Q: A proline sits where a loop runs into a helix on our target, a sulfurtransferase TusA family protein from Candidatus Bipolaricaulota.

The target's sequence is: MTRHHSSQKVLDLRGLKCPLTFVHLRLAFEEMNAGQLLRILIDDKLASVDVPKNAELEGHQVLSVKTLSDQLWEVCVRKAPFSDSPAS

The starting 70-residue minibinder is: DRSFRFPPRVMRRVWRGARAFIRRARRTGDVSGARRILRRMVAEASPEDRESVREFAEEVYEFAKRRRAR

The predicted pose of the binder on its target:
């Protein structure tokens, strides 16, 4: 009977603009485990483009970018499994 | 262009400062008391970056203050 909903973290960025969106995005990822899902809510058009781009630049996997309604976007991201640094 | 990114050296500074401020404010519940973290972030910025870092710090503080002050 246990059908798991993805154990997902919700990050509500409505009312925020860059660079505050970036700061809160990184803080959310710091609190997450590898492979965990993040559902992000955005009401700023520029942030709806920048947030998924920034998540990818940080190495995470953007799973979807959806327009939920006028002035509301949802971005779903999976935190990268691991980050290996070469010796240097 | 749709990217709002500071140069890497500035971004590291604003990230560290904003992170420290937000974590302290959340832990203590005292947004005004944590503001010194943002002031130090601005003071440590190079002269050429100081104005933009100050503007960022003001946005961080006002957002946090607005959420607390009603």
């Amino acid at each position: 009977m246990t059908r798991h909903h993805s154990s997902q973290k919700v990050l509500d960025l409505r009312g925020l603009k860059c660079p505050l969106t970036f700061v809160h995005l990184r803080l959310a990822f710091e609190e997450m485990n590898a492979g965990q899902l993040l559902r992000i809510l955005i009401d700023d058009k520029l942030a709806s483009v920048d947030v998924p781009k920034n998540a990818e630049l940080e190495g995470h996997q953007v799973l979807s970018v959806k327009t939920l309604s006028d002035q509301l976007w949802e971005v779903c991201v999976r935190k990268a499994p691991f980050s290996d640094s070469p010796a240097s | 262009d749709r990217s709002f990114r500071f140069p890497p050296r500035v971004m590291r500074r604003v990230w560290r400062g904003a992170r420290a401020f937000i974590r302290r404010a959340r832990r203590t519940g005292d947004v005004s008391g944590a503001r010194r973290i943002l002031r130090r972030m601005v003071a440590e910025a190079s002269p050429e970056d100081r104005e933009s870092v100050r503007e960022f710090a003001e946005e961080v503080y006002e957002f946090a203050k607005r959420r607390r002050a009603r």

What kind of evidence compares its variants?

A: All structures and binding effects here are inferred by computation, not observed. Each step mutates the best binder so far, called the parent.

Q: Take Asp1Pro with Trp15Ile. The binder's Asp1, in its opening loop, has no lasting contact, while Trp15 in helix 1 lies against target Val23 and Arg26. Does the modelled complex tighten or loosen?

A: It tightens greatly, and both mutations are kept. Ile15 meets target Phe22 and Val23, and Pro1 grazes target Gly15 and Lys17. Binder Phe4 gains a backbone hydrogen bond with target Cys18 and rests on target Pro19. Less bulk at position 15 may let the loop settle, though neither mutation is tested alone.

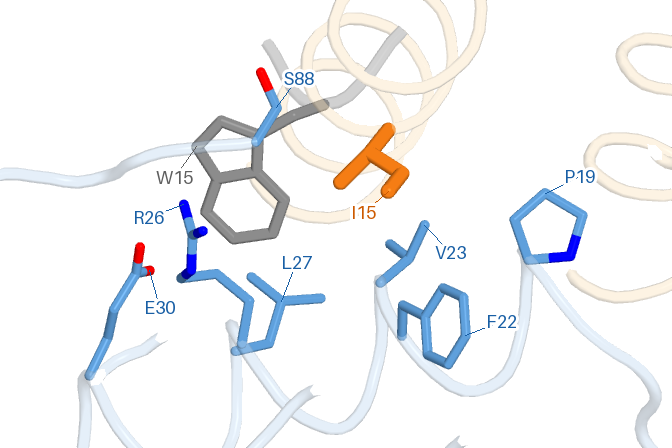
Trp15Ile, with the old side chain gray, the new one orange, and target residues including Phe22, Val23 and Arg26 blue. These views use one predicted model apiece and draw its polar contacts as dashes; the text follows the consensus of the predictions, so the two can differ.

Q: Loop residue Phe6 touches target Pro19, and Ile15 touches target Phe22 and Val23. With Phe6Leu and Ile15Tyr, is the binder predicted to hold on as well?

A: No, far less well. No reliable pose emerges, so crowding by tyrosine is only a guess.

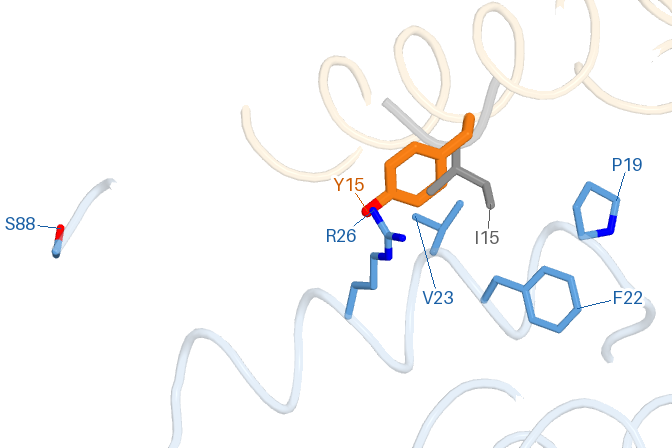
Ile15Tyr with target Pro19, Phe22, Val23 and Arg26.

Q: Phe63 in helix 3 covers target Leu16, Leu20 and His24. Could Phe63Asp boost binding?

A: Yes, predicted binding improves, making this the parent. Asp63 still touches target Leu20 and hydrogen-bonds to target His24, while binder Arg67 reaches that histidine and the backbone of target Asp12. The histidine seems to suit a polar partner.

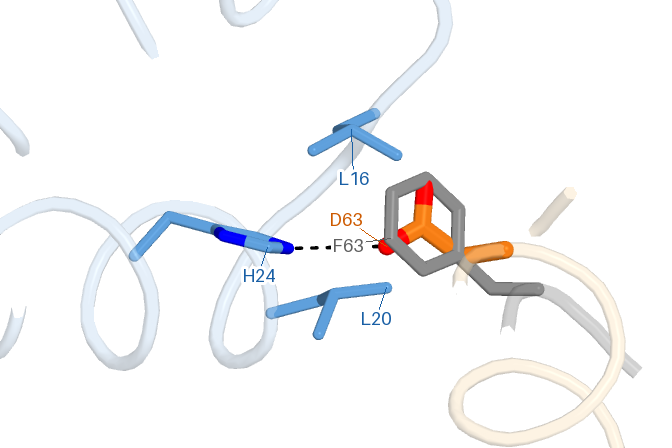
Phe63Asp with target Leu16, Leu20 and His24.

Q: Phe4 has that backbone bond to target Cys18 and leans on target Pro19. Is modelled binding better with Phe4Trp?

A: No, worse. Trp4 retains the proline contact but loses the hydrogen bond, perhaps because its larger ring displaces the loop.

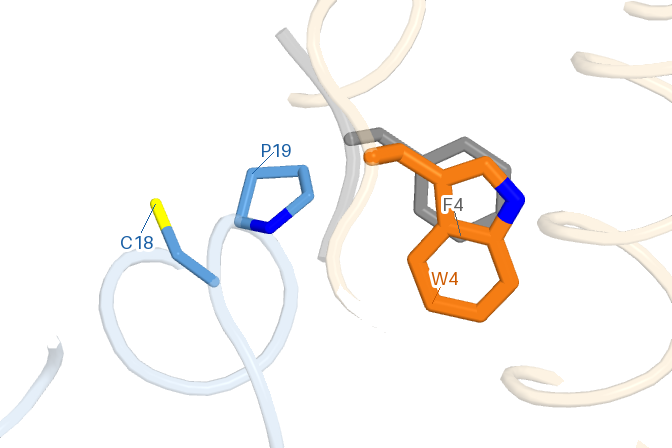
Phe4Trp with target Cys18 and Pro19.

Q: Met11 in helix 1 touches target Pro19, and Asp63 engages target Leu20 and His24. What is the predicted effect of Met11Trp with Asp63Gly?

A: Negative, strongly so. Trp11 still meets the proline, but Gly63 holds nothing, and binder Arg67 leaves target His24. Glycine removes the hydrogen-bonding group and may weaken the helix, although tryptophan's bulk could also contribute.

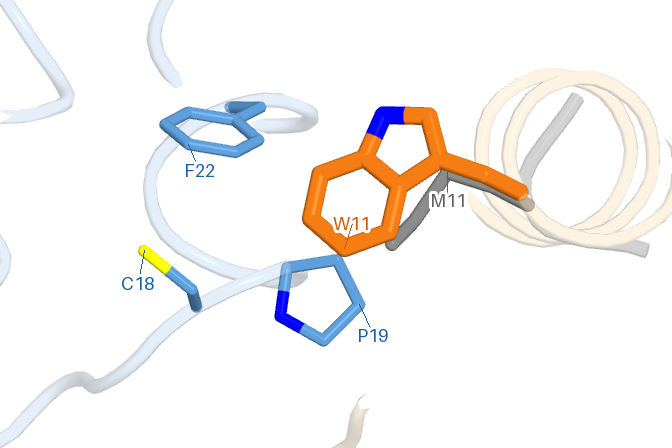
Met11Trp with target Cys18, Pro19 and Phe22.

Q: In helix 1, Ala18 sits against target Val23, and binder Arg26 forms a salt bridge with target Glu31. Do Ala18Thr and Arg26Thr strengthen computed binding?

A: No, it gets much weaker. Thr18 stays on the valine, but the salt bridge goes, as does binder Arg67's bond to target Asp12. Lost charge pairing or threonine's poor fit in helices could be responsible.

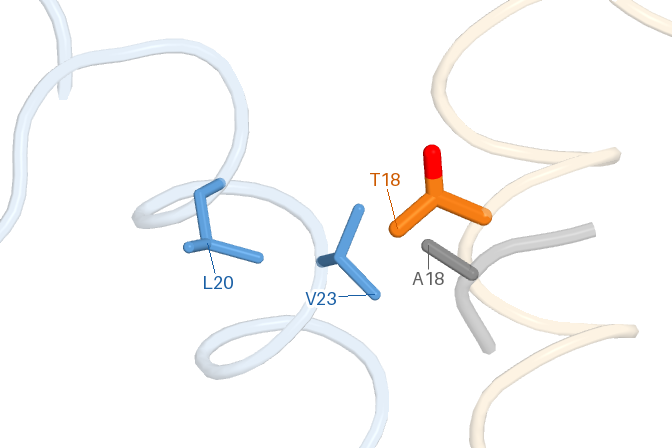
Ala18Thr with target Leu20 and Val23.

Q: Ile15 rests on target Phe22 and Val23, while Val60 in helix 3 grazes target Leu20. Do Ile15Leu and Val60Leu tighten or loosen the modelled complex?

A: They loosen it greatly. Leu15 only skims target Pro19, Phe22, Val23 and Arg26, and Leu60's contact remains marginal. Side-chain shape probably matters at position 15, though either mutation could carry the cost.

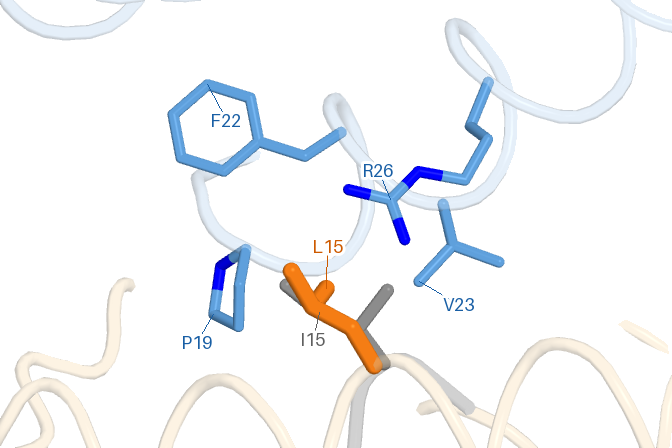
Ile15Leu with target Pro19, Phe22, Val23 and Arg26.

Q: Phe56 in helix 3 spans target Pro19 and Leu20. Is the Phe56Ser variant expected to hold on as well?

A: No, far less well. Ser56 reaches only the proline, and the binder shifts, gaining some contacts but losing its hydrogen bonds to target Cys18 and Asp12. The ring likely anchors the pose on this hydrophobic patch.

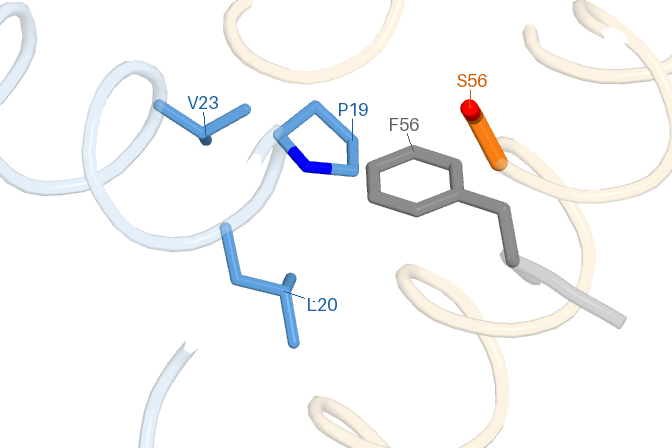
Phe56Ser with target Pro19, Leu20 and Val23.

Q: In this parent, Phe6 only brushes target Pro19. Could Phe6Ile boost binding?

A: No, it reduces predicted binding. Ile6 does settle against the proline, and binder Phe4 reaches target Lys17, while binder Arg19 loses its packing against target Glu30. These contacts don't clearly explain the decline.

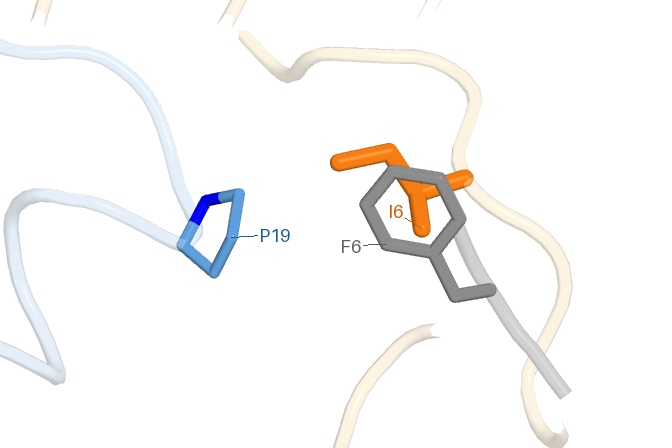
Phe6Ile with target Pro19.

Q: Arg67 in helix 3 bonds to the backbone of target Asp12 and lies along target His24. Is computed binding better with Arg67Trp?

A: No, about the same, so the parent stays. Trp67 merely grazes the histidine, suggesting that arginine's contacts add little.

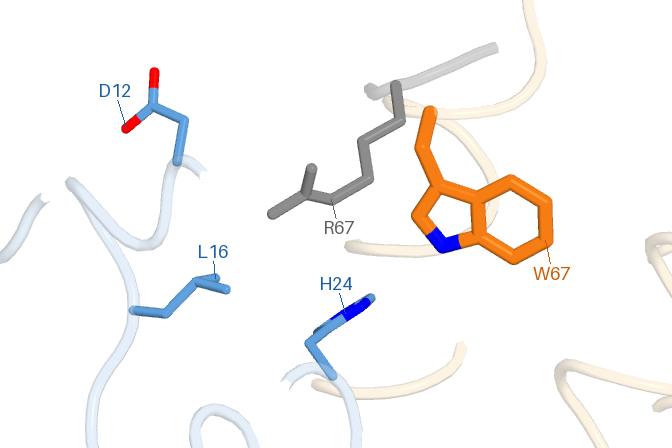
Arg67Trp with target Asp12, Leu16 and His24.

Q: Pro1 skims target Gly15 and Lys17, and Ala18 meets target Val23. What is the predicted effect of Pro1Tyr with Ala18Lys?

A: Negative, by a wide margin. There is no dependable pose to interpret, but a long, charged lysine plausibly fits badly against valine.

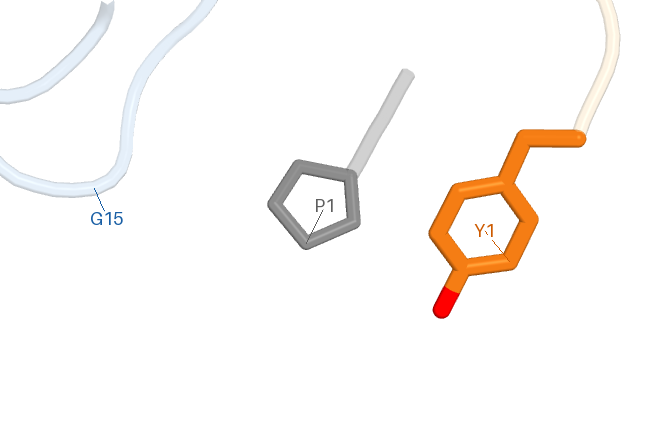
Pro1Tyr near target Gly15, with the variant laid onto the parent's pose.

Q: Ala18 faces target Val23, and Arg67 contacts target Asp12 and His24. Do Ala18Phe and Arg67Ser strengthen modelled binding?

A: No, it gets much weaker. Phe18 hardly meets the valine despite its size, and Ser67 has no stable contact. Since Arg67 seems replaceable, suspicion falls on bulk at position 18.

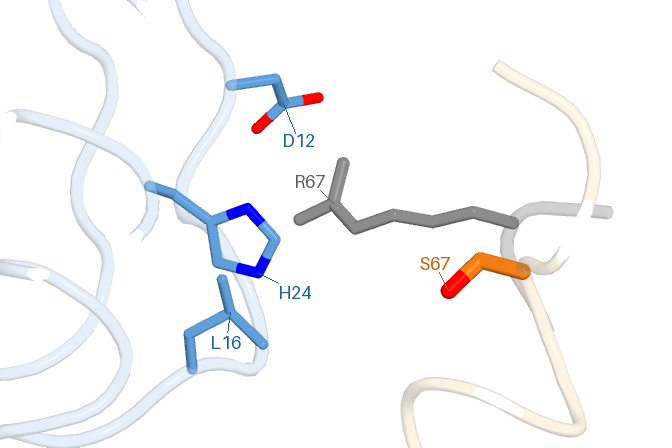
Arg67Ser with target Asp12, Leu16 and His24.

Q: Ser52 in helix 3 has no regular partner, while Arg67 has target Asp12 and His24. Do Ser52Glu and Arg67Glu tighten or loosen the modelled complex?

A: They tighten it, and both join the parent. Neither glutamate steadily touches the target, though binder Arg19 now lies against target Arg26. The contacts leave the gain unexplained; reducing the binder's large positive charge may help.

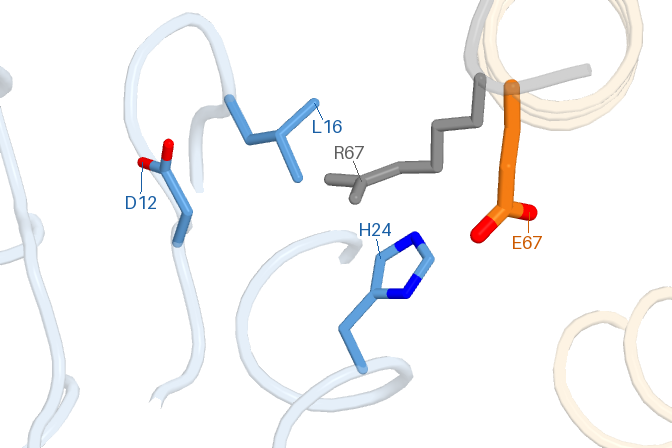
Arg67Glu with target Asp12, Leu16 and His24.

Q: Arg2 in the loop lightly touches target Lys17 and Cys18. Is the Arg2Gln variant predicted to hold on as well?

A: No, less well. Gln2 has no lasting contact, and binder Ser3 and Phe4 lose their hold on target Lys17, Cys18 and Pro19. Arginine may help position the whole loop.

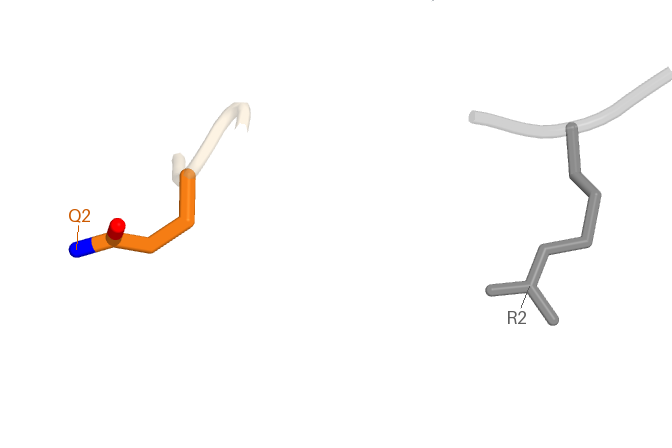
Arg2Gln, with the parent laid onto the new pose.

Q: Its neighbour Ser3 rests against target Lys17. Could Ser3Glu boost binding?

A: No, computed binding falls. Glu3 forms no steady pair with the lysine, and binder Phe4 loses target Cys18 and Pro19. A small residue seems to suit this loop better than a complementary charge.

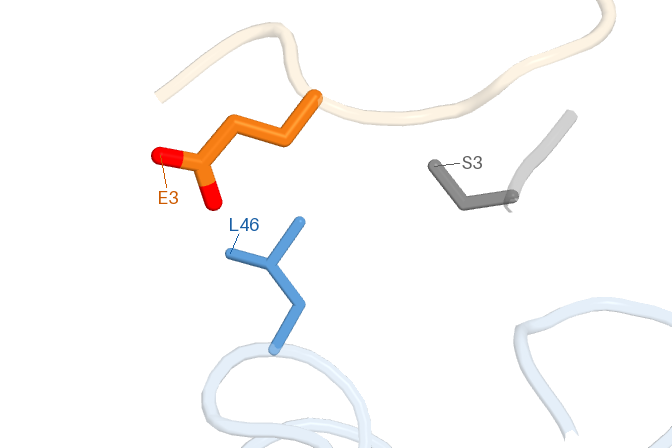
Ser3Glu with target Leu46, the parent laid onto the new pose.

Q: Phe6 now sits against target Pro19. Is modelled binding better with Phe6Arg?

A: No, far worse. Arg6 finds no stable partner, binder Ser3 and Phe4 lose their contacts, and binder Arg19 lies near the like charge of target Arg26. Replacing a hydrophobic ring with a charge probably unseats the loop.

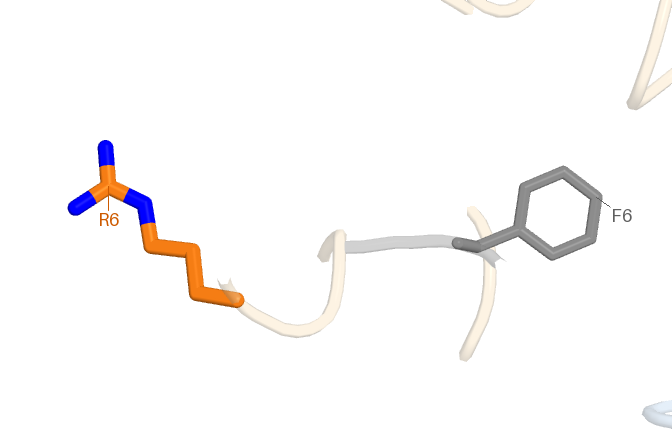
Phe6Arg, with the parent laid onto the new pose.

Q: Arg19 in helix 1 lies across target Arg26, Leu27 and Glu30, forming a salt bridge with the glutamate. Does Arg19Ala strengthen predicted binding?

A: No, it stays about the same, and the parent is retained. Ala19 keeps target Leu27, and binder Ile15 picks up target Arg26. The salt bridge appears dispensable, or the new contact offsets its loss.

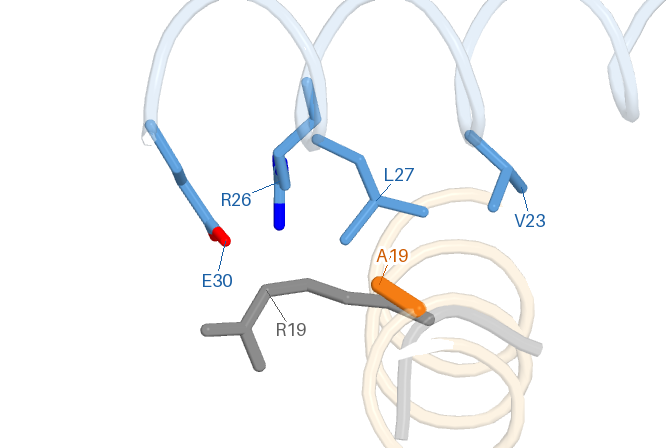
Arg19Ala with target Val23, Arg26, Leu27 and Glu30.

Q: Which design comes out best overall?

A: The one carrying Asp1Pro, Trp15Ile, Ser52Glu, Phe63Asp and Arg67Glu, which is predicted to bind far better than the start.

Its sequence is: PRSFRFPPRVMRRVIRGARAFIRRARRTGDVSGARRILRRMVAEASPEDREEVREFAEEVYEDAKRERAR

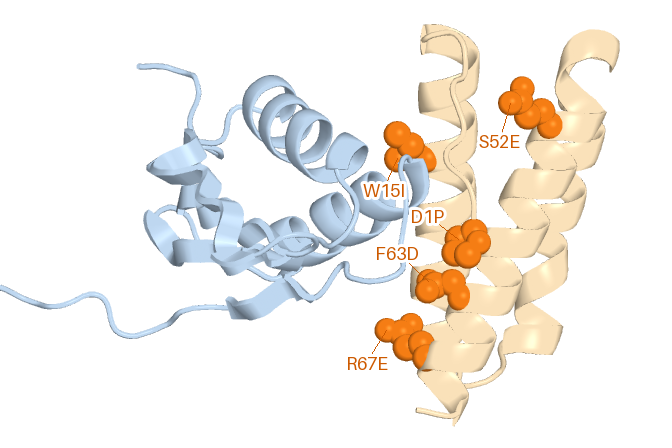
The whole final complex, target pale blue and binder pale orange, with side chains that differ from the start as orange spheres.

Q: So what does this target want from a binder?

A: The predictions favor hydrophobic cover around target Pro19 and Leu20, supplied by binder Phe4, Phe6, Met11 and Phe56. Every replacement tried for those phenylalanines fares worse. Binder Arg2 and Ser3 appear to support the loop's backbone bond to target Cys18.

Along the target's helix, they favor isoleucine at binder position 15 and a small alanine at 18, both against target Val23, though that evidence comes from paired mutations. Binder Ile22 and Arg23 cover target Leu27 but are untested, and aspartate at 63 gives target His24 a hydrogen-bond partner. Binder positions 19 and 67 look more forgiving, and glutamates at 52 and 67 help as a pair.

The changes to avoid, on these predictions, are those that dislodge the opening loop, strip the ring from position 56 or, less certainly, add bulk at 15 and 18.